Side-chain swaps in a minibinder against a WGR domain-containing protein

The target was a WGR domain-containing protein from unclassified Hyphomicrobiales.

Target sequence: MADEFVIESRTANTIKVRHLAHGHRYTFHVKTEASRRILRVGLGQRNRKASLPITAFETAARTFAEREARKAGLID

Starting minibinder: NRRLYRRLSILYRLNRSFYREYIEMLRYYQEYLRNNGGRGAEEIREIIRIIRERIEQFIQLLRFIRRAMRRVRAQ

Computed backbone of the complex, before any changes:
Amino acid sequence: MADEFVIESRTANTIKVRHLAHGHRYTFHVKTEASRRILRVGLGQRNRKASLPITAFETAARTFAEREARKAGLID
Amino acid sequence: NRRLYRRLSILYRLNRSFYREYIEMLRYYQEYLRNNGGRGAEEIREIIRIIRERIEQFIQLLRFIRRAMRRVRAQ
Repeated sequence: MADEFVIESRTANTIKVRHLAHGHRYTFHVKTEASRRILRVGLGQRNRKASLPITAFETAARTFAEREARKAGLID
Repeated sequence: NRRLYRRLSILYRLNRSFYREYIEMLRYYQEYLRNNGGRGAEEIREIIRIIRERIEQFIQLLRFIRRAMRRVRAQ
């Protein structure tokens, strides 16, 4: 599958990704829950010019962010 | 179609998980505003408004998915 997102920033505690076609920005925070590092949703920023709402791509954004965070050793 | 119904069910559960996370985020900011209603209150109110808008979008998405699931099951 071709990537629909790019990483805009990545720190030890936060990964931000942007949807290429629609411009929405998604924020995920690294949290330790039950002895596991996982991503929890943070407040993203919608692109006011996009034709589809920011929530339309939230699941795909999490999948991409989890893949990249795992590669970087940020989550388990 | 059984495969379509299963895919819709998975999609429903994933989006319901986001809905729940946004509800938790809403509760966090509402509590924060109650305890710290001076500095930055206008910013927090705007954040709460945005979160509520996103929750409404998830509610509509969940309703849409459920209607699609019902249609598939009726076939």

All structures and effects on binding were predicted by computer, not measured.

Trial 1 made the swaps S17E and F18H in the binder's first helix, and ranked better than the start. S17 had lacked a steady partner, whereas the glutamate formed a salt bridge with target R40. F18 had rested against target F28, V41, E58, T59 and R62, of which histidine kept only E58 and R62. Binder N15 gained a hydrogen bond to target T59, and binder Y22 stopped packing against target E58. The new charge pair may have outweighed the lost packing, though neither swap was tested alone. This design became the parent.

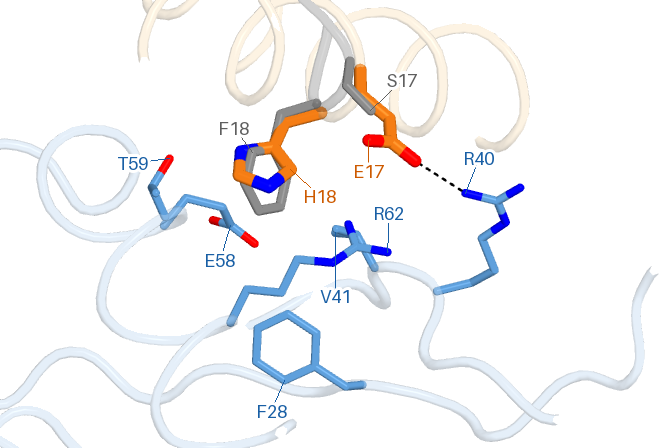
S17E and F18H near target R40, E58 and R62, with old side chains gray, new ones orange and target residues blue. Throughout, dashed lines are the polar contacts of just the one model drawn; the description keeps to bonds found in a majority of the models.

Trial 2 put I50N and F58Y into the second helix. It ranked worse and was dropped. N50 sat more closely against target L43 than isoleucine had, while Y58 stayed on target T55 and exchanged packing against target E58 for a hydrogen bond. Binder Y22 and M25 gained some packing, but binder N15 lost its hydrogen bond, and binder R54 let go of target T55 and the G44 backbone. Those losses plausibly outweighed the gains.

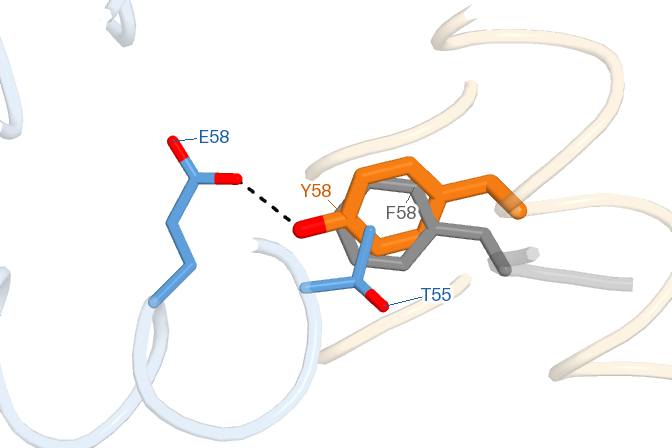
F58Y beside target T55 and E58.

With Y22V and F58H, trial 3 ranked far worse, and the binder could not be placed reliably on the target. In the parent, Y22 had covered target V41, and F58 had lain against target T55 and E58. Valine may have been too short to replace the tyrosine ring, but the histidine could also have contributed.

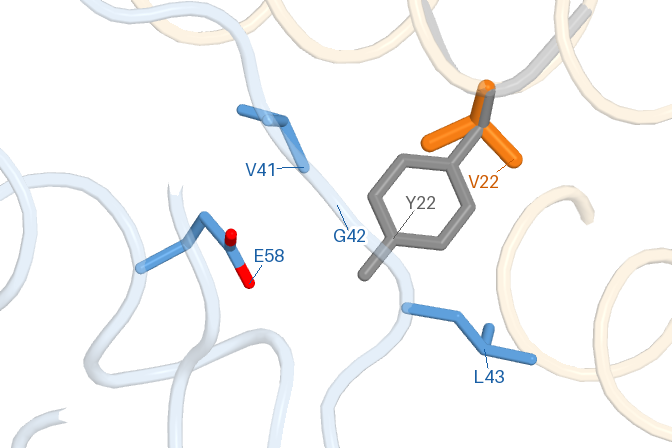
Y22V laid onto the parent's pose, near target V41 and E58.

Trial 4, E17Y with L61I, also ranked far worse. No dependable complex emerged. Tyrosine lacked the charge behind E17's salt bridge to target R40, while binder L61 had only grazed target T55. The lost charge, the added bulk or a branched isoleucine in the second helix could each have mattered.

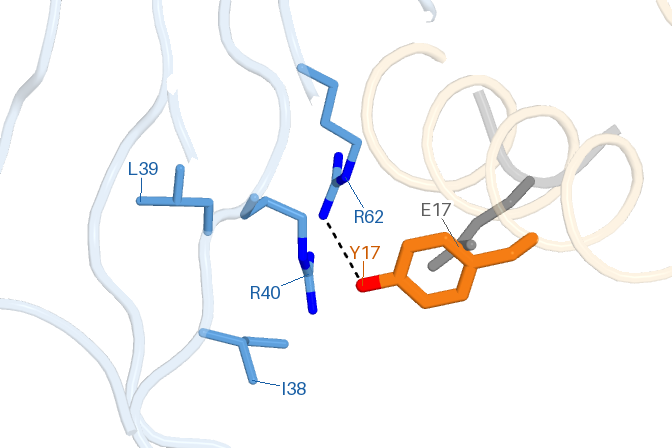
E17Y near target R40 and R62.

E21Y and M25L came together in trial 5, which ranked far below the parent. Binder E21 had formed salt bridges with target R40 and R62 and a hydrogen bond to the V41 backbone, and binder M25 had lain on the target loop at G42 and L43. The variant's position was uncertain, but removing a carboxylate from between the arginines was a likely cost.

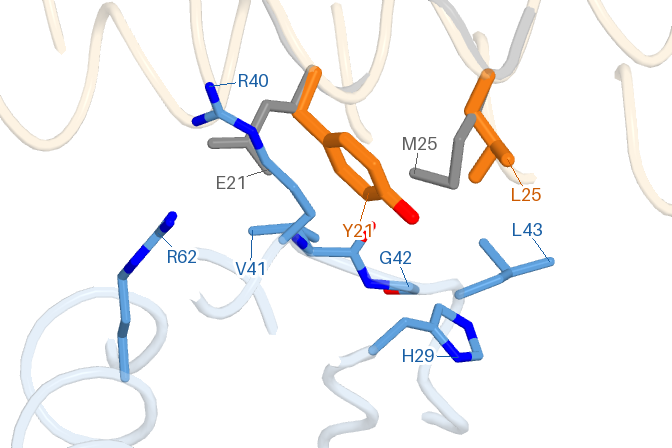
E21Y and M25L overlaid on the parent's pose, with target R40, V41, L43 and R62.

Trial 6 combined H18I and F58T, one swap in each helix, and ranked far better. I18 kept the contact with target E58 but not R62, and T58 merely brushed target T55, where phenylalanine had packed against T55 and E58. Binder M25 gained contact with target V41, while binder N15's hydrogen bond and E17's salt bridge disappeared. These contacts did not explain so large a gain; perhaps the compact side chains let the helices settle more comfortably. Both swaps joined S17E in the new parent.

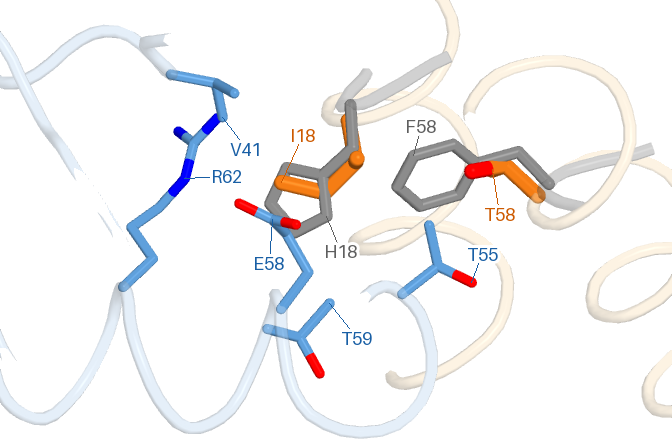
H18I and F58T facing target T55, E58 and R62.

In trial 7, L14F and Y22W made the design rank far worse. The parent's L14 had leaned on target T59, and its Y22 had touched target V41 and E58, with a hydrogen bond to the latter. The variant found no convincing placement. Both swaps added bulk and tryptophan lacked the tyrosine hydroxyl, so crowding or the lost bond may have been responsible.

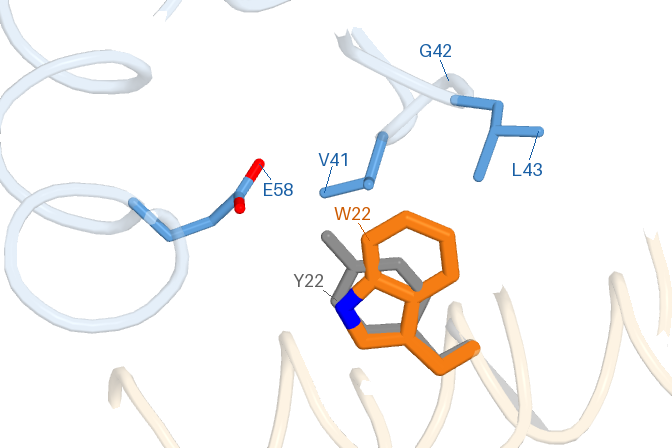
Y22W superimposed on the parent's pose, by target V41 and E58.

Trial 8 introduced N15H and Q57N and ranked far worse, leaving the binding mode unresolved. Binder N15 had scarcely reached target T59, but binder Q57 had both packed against and hydrogen-bonded to target T55. Asparagine offered the same amide on a shorter arm, possibly too short for that bond.

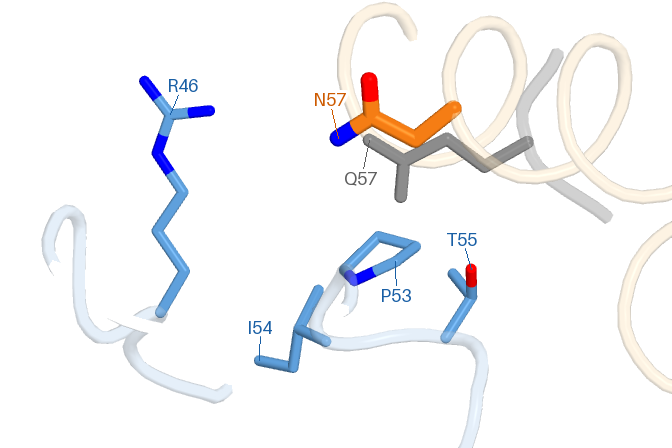
Q57N near target P53, I54 and T55.

The pair N15K and E24H, in trial 9, likewise ranked far worse, with no trustworthy arrangement of the chains. The parent's E24 had made a salt bridge with target R40. Removing that acid while adding a lysine made the first helix more positive, which probably suited the target's arginines poorly.

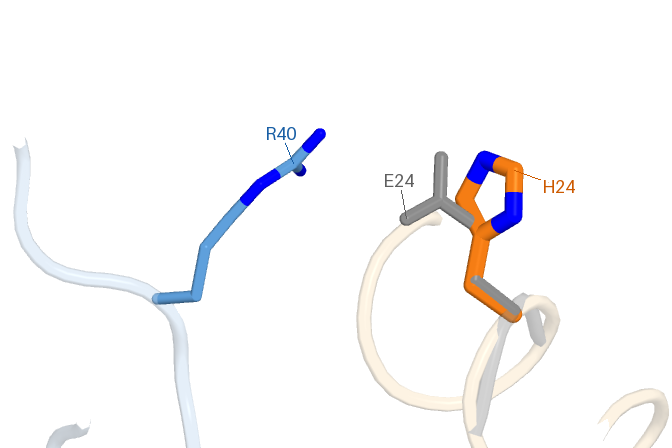
E24H laid onto the parent's pose, next to target R40.

Trial 10 made the swaps I18A and R54A, and the ranking was far worse. Binder I18 had met target E58, while binder R54 had run along target I54 and T55 and donated a hydrogen bond to the G44 backbone. Alanine's methyl group could replace little of this, which may be why the binder had no settled position.

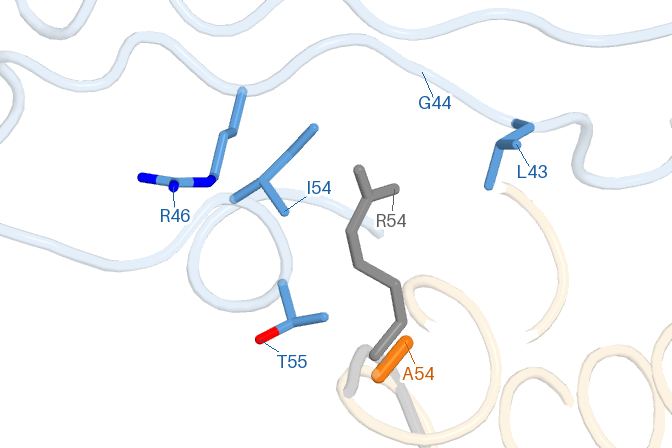
R54A overlaid on the parent's pose, with target G44, I54 and T55.

Trial 11 changed two neighbours, E24I and M25N, and ranked far worse, again without a reliable complex. The swaps removed the acid paired with target R40 and shortened the side chain that had spanned target V41, G42 and L43. A greasy residue facing a charge and a polar one facing a greasy patch both looked like mismatches.

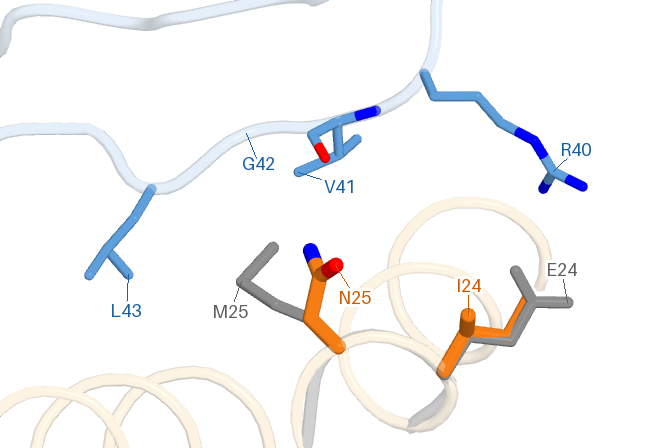
E24I and M25N set on the parent's pose, along target R40, V41, G42 and L43.

R54M with Q57F ranked far worse in trial 12. The parent's side chains here had hydrogen-bonded to target G44 and T55, and neither hydrophobic replacement could do the same. With the placement in doubt, a need for polar groups on this part of the second helix remained an inference.

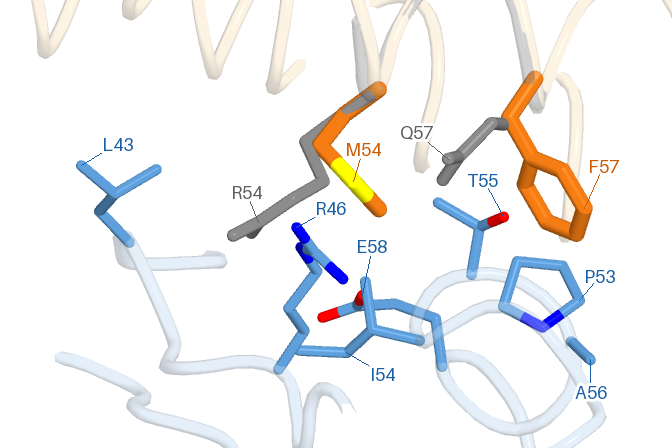
R54M and Q57F superimposed on the parent's pose, near target L43, I54 and T55.

Trial 13 paired L14A with I18R and came out far worse in the ranking, with no clear docking position. Alanine cut back the side chain that had touched target T59. Arginine might have paired with target E58, but it was much longer than isoleucine and could have been repelled by nearby target R62.

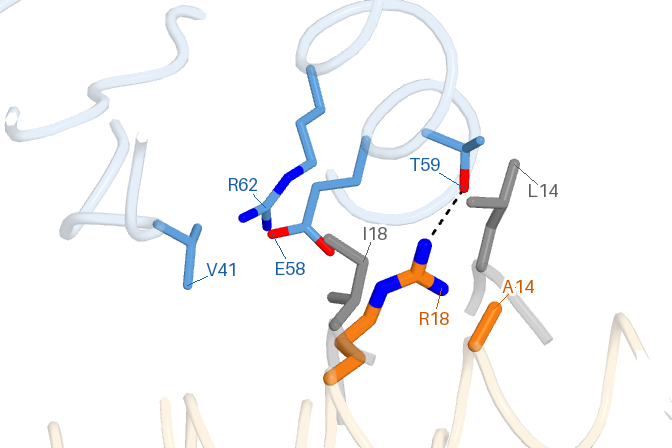
L14A and I18R opposite target E58, T59 and R62.

In trial 14, the design carrying M25F and L61I ranked far worse and could not be positioned with confidence. A rigid ring may have followed the target's V41 to L43 stretch less well than flexible methionine. However, L61I had also been present in trial 4, so it could have done harm despite leucine's marginal contact with target T55.

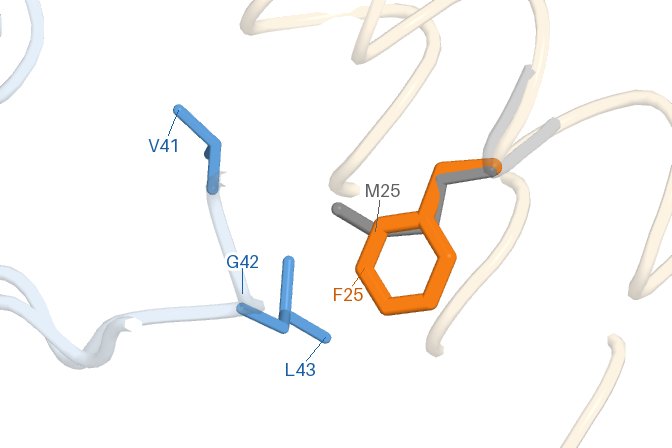
M25F laid onto the parent's pose, over target V41, G42 and L43.

Trial 15, L14S with R54M, ranked far worse. S14 stayed against target T59 and added a hydrogen bond, and binder L11 and N15 also engaged that threonine. M54 retained target I54 but lost target T55 and the bond to the G44 backbone, and binder Q57 lost its hydrogen bond to target T55. The first helix's gains apparently could not offset the second helix's losses.

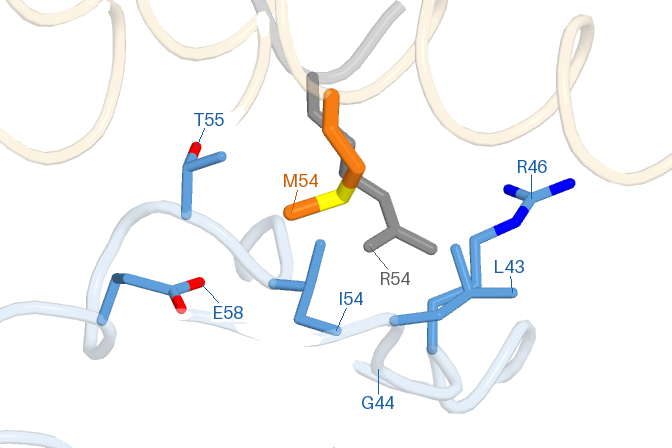
R54M among target G44, I54 and T55.

I18M and I51N gave a far worse ranking in trial 16, and no credible pose. Binder I18 had sat against target E58, whereas binder I51 had hardly touched target L43. Methionine may have fitted less neatly, or asparagine may have unsettled the binder's second helix.

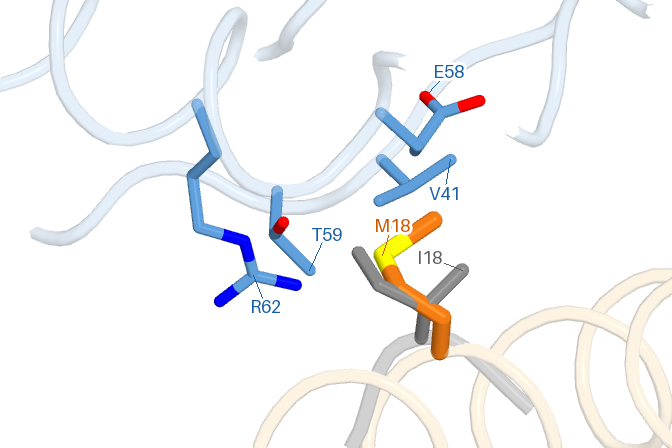
I18M overlaid on the parent's pose, near target V41, E58 and R62.

Trial 17 brought in I18L and Y28K and ranked far worse. L18 kept target E58 and added target V41, and neither residue at binder position 28 made a lasting target contact. Binder M25 left target L43, while binder R54 picked up packing and a backbone hydrogen bond there. The contacts offered no clear explanation for so large a drop.

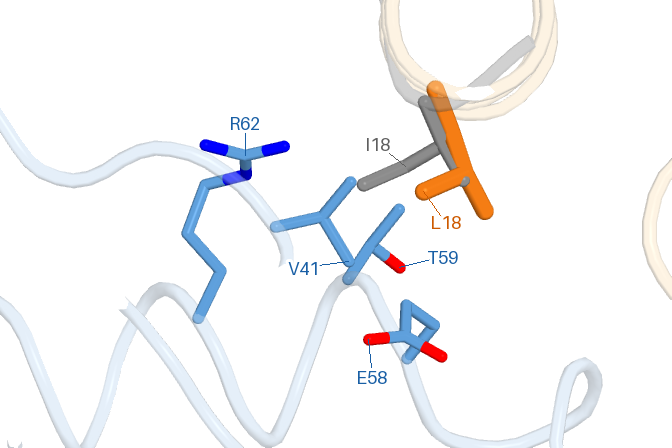
I18L beside target V41 and E58.

The best design overall came from trial 6. It differed from the start by S17E, F18I and F58T, ranked far better, and had a confidently predicted interface.

Final sequence: NRRLYRRLSILYRLNREIYREYIEMLRYYQEYLRNNGGRGAEEIREIIRIIRERIEQTIQLLRFIRRAMRRVRAQ

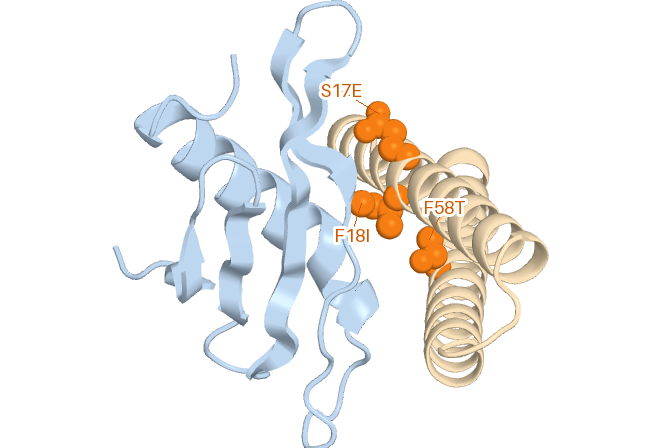
The final complex, with the target pale blue, the binder pale orange and side chains that differ from the start as orange spheres.

On the binder's first helix, the predictions favored acids facing the target's arginines: E21 for target R40, R62 and the V41 backbone, and E24 for target R40. Around them, they favored leucine at 14 against target T59, tyrosine at 22 to cover target V41 and hydrogen-bond to E58, and flexible methionine at 25 across target V41 to L43. On the second helix, they favored hydrophobic I47 and I50 against target L43, and the long polar side chains of R54 and Q57 for hydrogen bonds to the target's G44 backbone and T55.

Compact, branched isoleucine at binder position 18 and threonine at 58 were favored together over rings, even though they touched less of the target. Because swaps always came in pairs, each single-position preference remained tentative. Taken together, the predictions argued against removing the binder's acids at 21 and 24, making 54 and 57 shorter or nonpolar, enlarging 22 or 25, and assuming that leucine or methionine could stand in for isoleucine at 18.